Engineer: The target is the fatty acid metabolism regulator protein, and the site is a mostly helical surface with an adjoining loop.

Target sequence: MSKGENTRNYIIKKSAELFNQRGYAGSSLSDITEATGIKRGGIYRHFACKDEIALEAYDYAVGIVNEKFTEAVSEQQSAIDKILALFKVYEQVVENPPFIGGCPVLNTAIESDDTHPELRKKAQQSIERMLQYIKGILYQGIQNGELKPNIDTDALATFIFSTLEGGIMLSKLEGNNRHMQFNIENISKYLEQFSS

Starting minibinder, 92 residues: SDLQALKNEYQYYVFQAAYIGEALYQPILKGNGKLITLEDVLKKVEAFIDKLKDRISSDDSDLDDDDREELRELLEQAEELREKIKEEIREQ

In silico complex, binder last:
């Protein structure tokens, strides 16, 4: 990997960490230069504007979280345990989030709703991919005989995803993981009704 | 319902065909611990098509005309998926 490619990736990484903690609108190009130690001219060698950085930083942050989901899911055998593994990635979201600042999809969706069409579009695509991922786990469970075959998978996936994001939001806001723990316990019990 | 179960099975094959090449989805695509191929999915879809045809032609009194029409629609969708998968295999 060339020296310029390493520098570009470093800018993306540091910007992703900055944006996921302070928001896109709350972070300036000067904040990026401070976070990276790279002058404006060096930033502009790689990127035309802050918006370009923000789009690639979003993809980087989501990519890190998706890798942790994949790792956690791969360690599990049953469909229900795979669903619970998604929650467990965020079990200690206050002190040990999978990416600094919490869920980049949630943070970006809420901020960009009013202000950034391209980031909003990326967040929408990420949500759709995550809903498909959850439904894929449910389909596998159904096919393997673990889950009842007539589940409304759209409805269940929506509830699972909403419960995950709600737990993240409440726990971060309170500074305490207890709401995520409540959601893990309750989703585990709720999913039992769908076992074959 | 029985119809919802068949729709879920169809959606599983759509999911497998759509994501078979994506590393993030591999933990939920594998069958029996082995990598699944488009040829594996095609075989399942062909068996599923036969299952739908048998279901449509059955004398099951629990199926009304609306149920049979929904099954025919699902059969058409499964046949379209079969052809899409065959095309993807040919392009590999």
């Amino acid at each position: 990997m060339s020296k310029g490619e390493n520098t570009r990736n470093y800018i993306i990484k540091k910007s992703a960490e900055l944006f996921n903690q302070r928001g896109y609108a709350g972070s300036s190009l000067s904040d990026i230069t401070e976070a990276t130690g790279i002058k404006r001219g060096g930033i502009y060698r790689h990127f035309a504007c802050k918006d370009e950085i923000a789009l690639e930083a979003y993809d980087y942050a989501v990519g890190i979280v998706n890798e942790k989901f994949t790792e956690a899911v791969s360690e599990q055998q049953s469909a229900i345990d795979k669903i619970l593994a998604l929650f467990k990635v965020y079990e200690q979201v206050v002190e040990n989030p999978p990416f600094i600042g919490g869920c980049p999809v949630l943070n970006t969706a809420i901020e960009s709703d009013d202000t950034h069409p391209e980031l909003r579009k990326k967040a929408q695509q990420s949500i759709e991919r995550m809903l498909q991922y959850i439904k894929g786990i449910l389909y596998q469970g159904i096919q393997n005989g673990e889950l009842k075959p007539n589940i409304d998978t759209d409805a269940l996936a929506t509830f699972i995803f909403s419960t995950l994001e709600g737990g993240i939001m409440l726990s971060k806001l309170e500074g305490n993981n207890r709401h995520m723990q409540f959601n893990i316990e309750n989703i585990s019990k709720y999913l039992e009704q769908f076992s074959s | 319902s029985d119809l919802q179960a068949l729709k879920n099975e169809y959606q599983y094959y759509v999911f497998q065909a759509a994501y078979i090449g994506e590393a993030l989805y591999q933990p939920i695509l594998k069958g029996n611990g082995k990598l699944i191929t488009l040829e594996d999915v095609l075989k399942k879809v062909e068996a599923f098509i036969d299952k739908l045809k048998d279901r449509i032609s059955s004398d099951d009194s629990d199926l009304d005309d609306d149920d049979r029409e929904e099954l025919r629609e699902l059969l058409e969708q499964a046949e379209e998926l079969r052809e899409k998968i065959k095309e993807e295999i040919r392009e590999q």

Analyst: Every structure and outcome here is computed, and none is measured. Each round edits the template, meaning the best design so far.

Engineer: Binder Ala23 grazes target Thr70, while Leu24 rests on target Asn66 and makes a backbone hydrogen bond to Thr70. What is the predicted net effect of p.Ala23Met/p.Leu24Pro?

Analyst: A large net loss in predicted binding. No reliable pose emerges. Proline may distort helix 2, or methionine may crowd the interface, but their effects can't be separated.

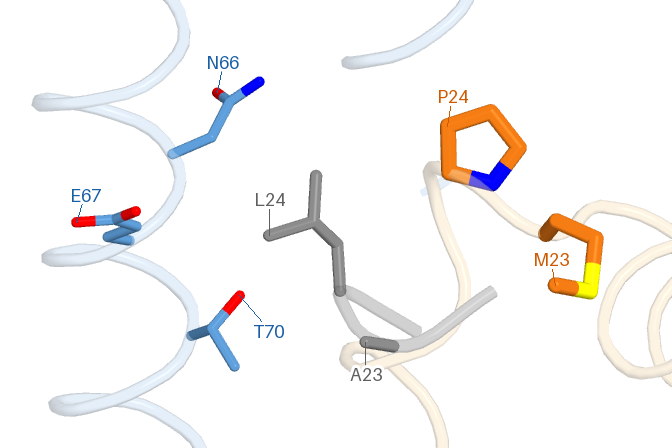
Edits p.Ala23Met/p.Leu24Pro on the template's pose near target Asn66, Glu67 and Thr70, with old side chains gray, new ones orange and target residues blue. Only one of the repeated predictions is pictured each time, with dashes for its possible hydrogen bonds; the description keeps to bonds found in a majority of the models.

Engineer: Binder Asn32, in a loop, has no lasting target contact. Is p.Asn32Val a predicted improvement?

Analyst: No, modelled binding is about the same, so the template stays. Valine makes no steady contact either, though binder Leu24 gains a backbone hydrogen bond to target Tyr133.

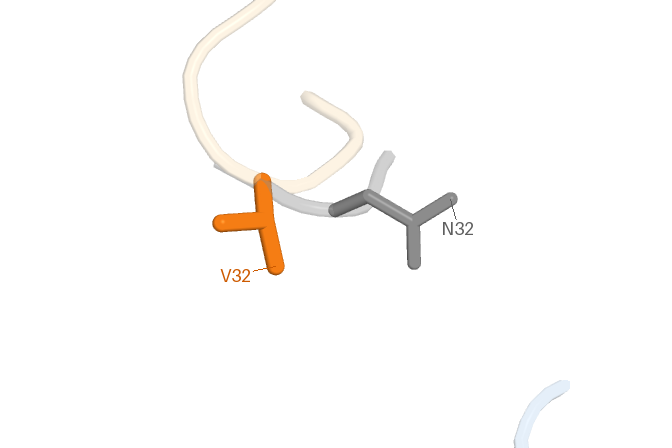
Edit p.Asn32Val, with no target residue near enough to draw.

Engineer: Binder Tyr25 hydrogen-bonds to target Arg129's backbone and leans on target Tyr133. Binder Ile28 covers target Tyr133, Gly136 and Ile137, while Arg72, in binder helix 4, has no stable contact. How does predicted binding shift with p.Tyr25Glu/p.Ile28Leu/p.Arg72Glu?

Analyst: It shifts far downward in the prediction, leaving no dependable pose. Replacing an aromatic ring with a charge beside a hydrophobic patch is a plausible cause, but no edit is isolated.

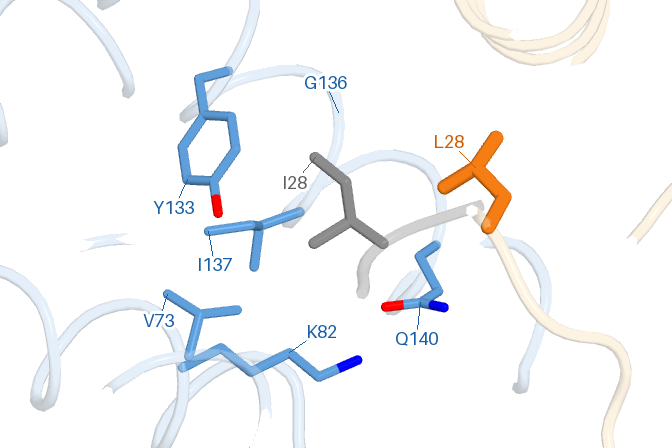
Edit p.Ile28Leu on the template's pose, with target residues including Tyr133, Gly136 and Ile137.

Engineer: Binder Pro27, in helix 2, touches target Thr70 and Ser74, and its backbone hydrogen-bonds to target Lys82. What is the net effect of p.Pro27Leu?

Analyst: A net loss in computed binding. The binder can't be placed with confidence. A branched, greasy side chain may suit this partly polar spot poorly.

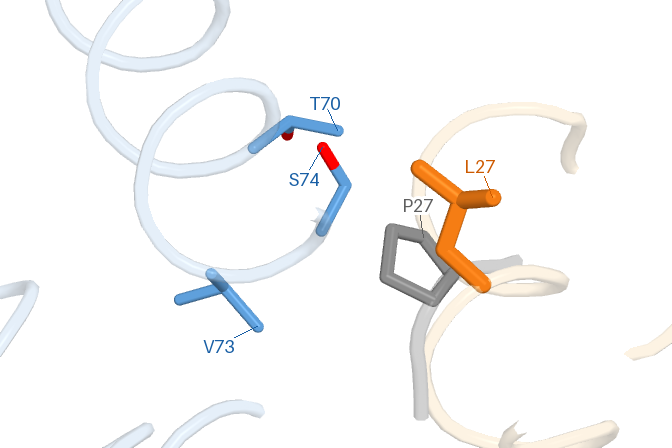
Edit p.Pro27Leu beside target Thr70, Val73 and Ser74.

Engineer: Binder Lys30, in a loop, hydrogen-bonds through its backbone to target Gln140. Is p.Lys30Ala an improvement?

Analyst: No, predicted binding is roughly unchanged, and lysine stays. Alanine keeps the bond, which needs no particular side chain.

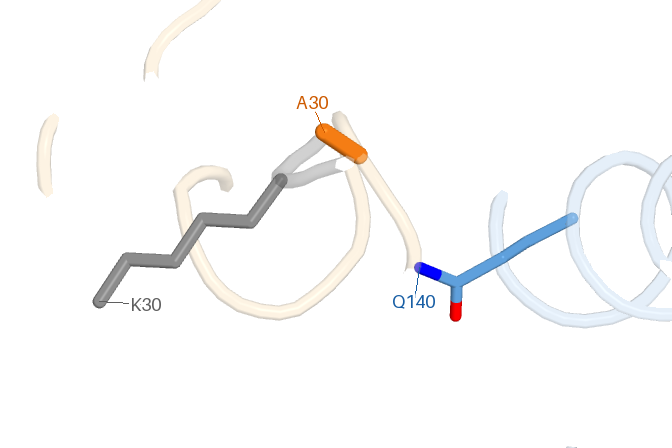
Edit p.Lys30Ala beside target Gln140.

Engineer: Binder Tyr13, in helix 1, brushes target Gln143, and binder Leu24 meets target Asn66 and Thr70. Which way does p.Tyr13Trp/p.Leu24Pro move the prediction?

Analyst: Downward. Trp13 finds no steady partner, and Pro24 lies against target Tyr133. Binder Tyr25 loses its bond to target Arg129, and binder Pro27 loses target Ser74 and Lys82. Proline, lacking a backbone NH, may unsettle helix 2, though neither round containing it tests it alone.

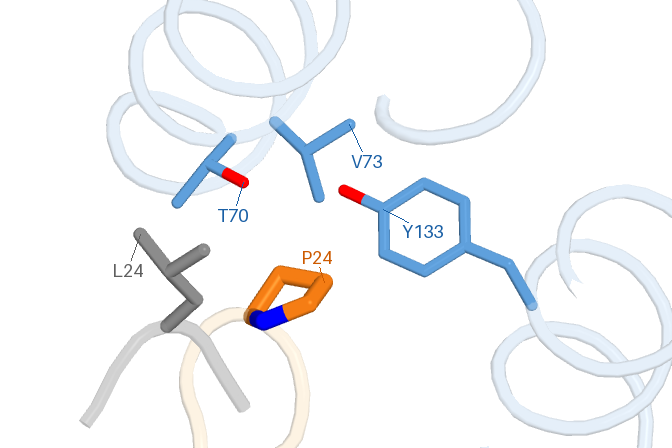
Edit p.Leu24Pro near target Thr70, Val73 and Tyr133, with the old binder laid onto the new pose.

Engineer: Back to binder Pro27, against target Thr70, Ser74 and Lys82. What is the net effect of p.Pro27Glu?

Analyst: A net gain in predicted binding, and this becomes the template. Glu27 lies against target Val73 and Ser74. Binder Tyr25 adds target Gln132, while binder Lys30 loses its bond to target Gln140. Since leucine fares worse, merely removing proline isn't enough. Glutamate may pack with its stem while its charged tip stays in water.

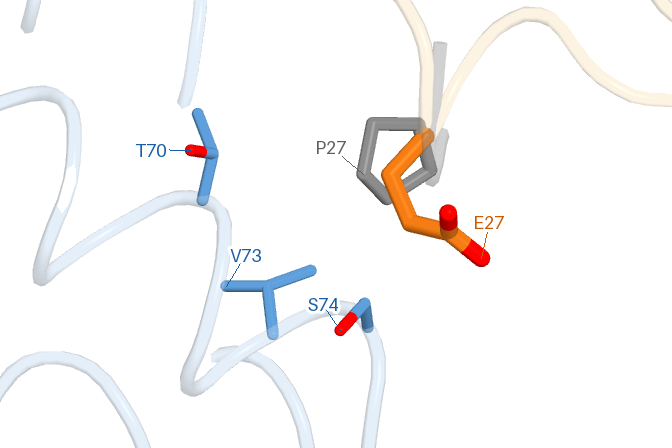
Edit p.Pro27Glu beside target Thr70, Val73 and Ser74.

Engineer: In binder helix 1, Gln11 touches target Tyr139, and Tyr12 spans target Tyr139, Gln140 and Gln143. Does p.Gln11Val/p.Tyr12Leu improve the template?

Analyst: No, a large predicted regression, with no trustworthy pose. The shorter side chains may fail to cover target Tyr139, and valine is a poor helix former. Either edit could be responsible.

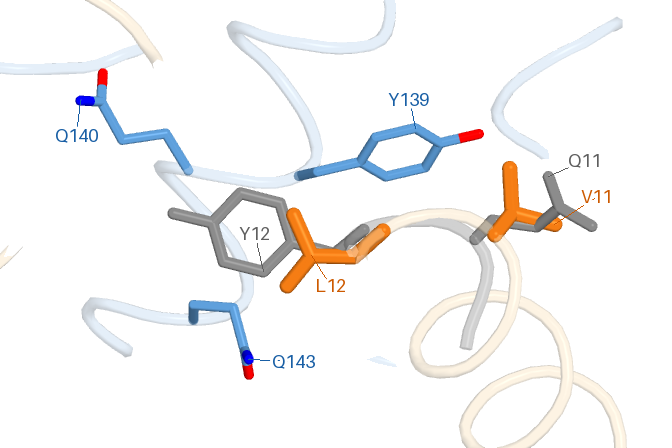
Edits p.Gln11Val/p.Tyr12Leu beside target Tyr139, Gln140 and Gln143.

Engineer: Binder Asn32 still lacks a steady contact. How does modelled binding shift with p.Asn32Val on this template?

Analyst: It shifts downward in the model. Val32 gains no stable partner, and binder Tyr12 loses target Gln140. The link is unclear, but an edit that is neutral on one template can cost on another.

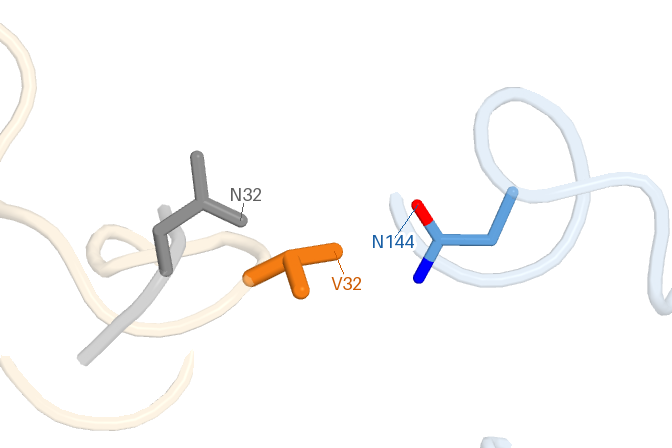
Edit p.Asn32Val near target Asn144.

Engineer: Binder loop residues Asp2 and Gly31 have no lasting target contacts. What is the net effect of p.Asp2Ser/p.Gly31Val?

Analyst: A net gain in computed binding, so both carry forward. Ser2 just brushes target Asn150, and Val31 has no steady contact. The backbones of binder Ile28 and Lys30 now hydrogen-bond to target Gln140. Replacing flexible glycine may steady that loop, though the credit belongs to the pair.

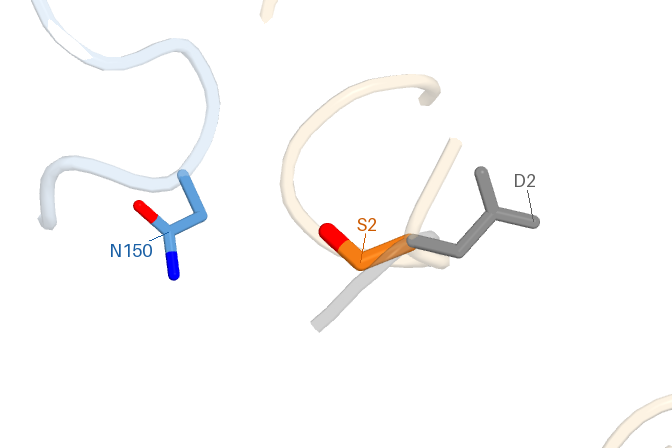
Edit p.Asp2Ser beside target Asn150.

Engineer: Binder Ala5, in helix 1, sits against target Pro149. Is p.Ala5Gln an improvement?

Analyst: No, a predicted regression. Gln5 still meets Pro149, so the contacts don't explain it. A small side chain may simply fit better.

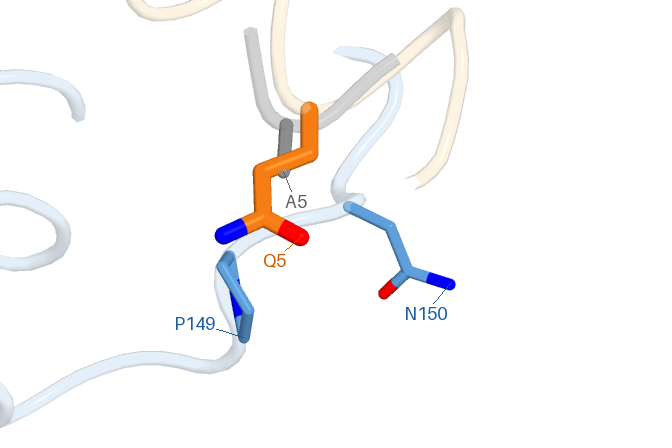
Edit p.Ala5Gln beside target Pro149 and Asn150.

Engineer: Binder Tyr12 covers target Tyr139, Gln140 and Gln143, and binder Tyr19 rests on target Gln132. How does the prediction shift with p.Tyr12Gln/p.Tyr19Leu?

Analyst: Downward. Gln12 keeps Tyr139 and Gln143, hydrogen-bonding to the latter, but drops Gln140, and Leu19 has no stable contact. Binder Phe15 picks up target Gln132, while binder Ile28 loses its bond to Gln140. The new contacts probably can't replace the broad packing of the rings.

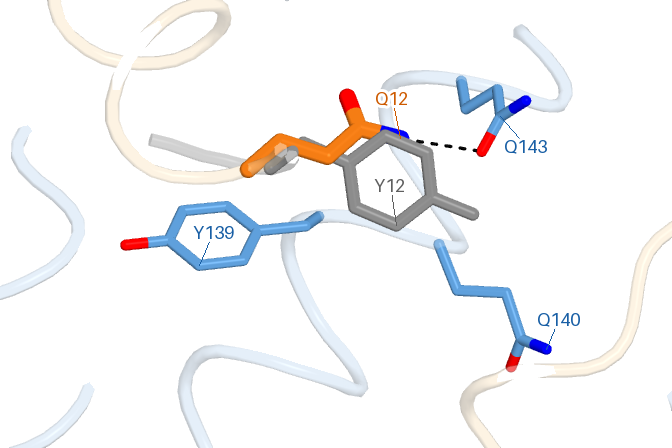
Edit p.Tyr12Gln beside target Tyr139, Gln140 and Gln143.

Engineer: Binder Tyr19 meets target Gln132, and binder Ile28 covers target Tyr133, Gly136 and Ile137 while bonding to Gln140. What is the net effect of p.Tyr19Trp/p.Ile28Phe?

Analyst: A large net loss in modelled binding. Trp19 only skims Gln132. Phe28 covers the same patch without the backbone bond, and binder Tyr12 and Lys30 also lose Gln140. Extra bulk at either position may push the binder out of place.

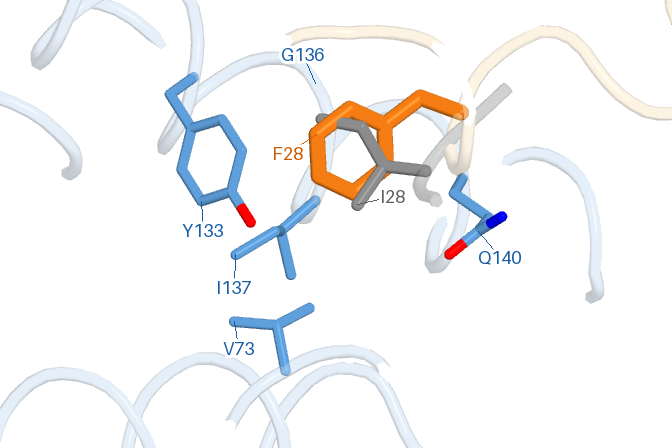
Edit p.Ile28Phe among target Val73, Tyr133, Gly136, Ile137 and Gln140.

Engineer: Binder Lys30 has its backbone bond to target Gln140 in this template. Is p.Lys30Ala an improvement here?

Analyst: No, a regression in predicted binding. Ala30 hardly reaches Gln140. Since alanine keeps the bond in the starting design, the intervening edits may have made this loop more sensitive.

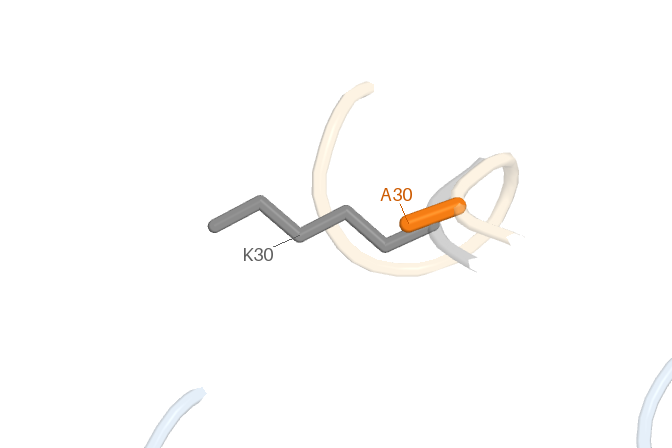
Edit p.Lys30Ala, with no target residue near enough to draw.

Engineer: Binder Gln4 touches target Asn150, binder Gln11 touches target Tyr139, and Gln26, in binder helix 2, has no steady contact. How does predicted binding shift with p.Gln4Arg/p.Gln11Met/p.Gln26Lys?

Analyst: The prediction shifts upward, giving a new template. Arg4 lies along target Asn150, Ile151 and Asp152 and forms a salt bridge with Asp152. Met11 stays against Tyr139, and Lys26 has no lasting partner. Arginine's reach and charge plausibly help, as may methionine's fit against a ring, but neither is tested alone.

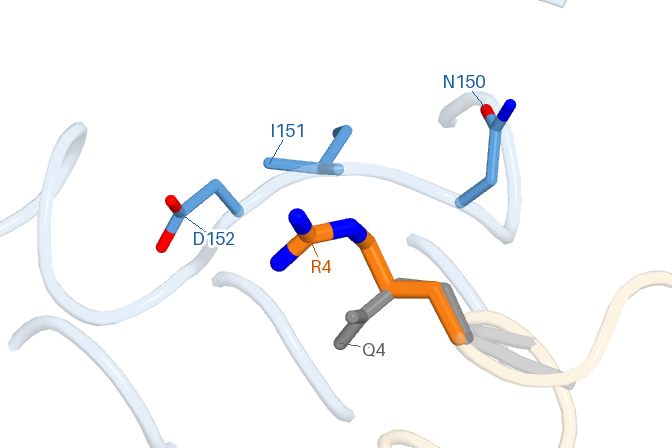
Edit p.Gln4Arg beside target Asn150, Ile151 and Asp152.

Engineer: Which design is best overall?

Analyst: That template, carrying p.Asp2Ser/p.Gln4Arg/p.Gln11Met/p.Gln26Lys/p.Pro27Glu/p.Gly31Val. It is predicted to be far better than the start, with a confidently modelled interface.

Final sequence: SSLRALKNEYMYYVFQAAYIGEALYKEILKVNGKLITLEDVLKKVEAFIDKLKDRISSDDSDLDDDDREELRELLEQAEELREKIKEEIREQ

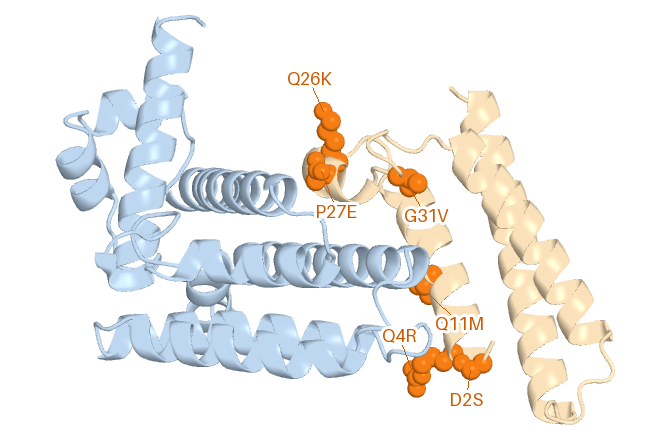
The final complex, with the target pale blue, the binder pale orange and side chains that differ from the start as orange spheres.

Engineer: What does this target want from a binder?

Analyst: At the target's loop, the predictions favor a binder with long, positive Arg4 against Asp152, small Ala5 against Pro149, and polar Asn8 bonding to the backbone of Pro149 and Ile151. Further along binder helix 1, Met11 and the rings of Tyr12, Phe15 and Tyr19 cover the target helix from Gln132 to Gln143.

In the favored design, binder Glu22 pairs with target Arg129, while hydrophobic Leu24, Tyr25 and Ile28 of binder helix 2 gather around target Tyr133. Glutamate suits binder position 27, beside target Ser74, and the binder backbone at 28 and 30 holds target Gln140.

The predictions disfavor glutamine at binder position 5, leucine at 27 and, depending on the template, alanine at 30 or valine at 32. From combined edits only, they also caution against proline at 24, removing the rings at 12, 19 or 25, and adding bulk at 19 and 28.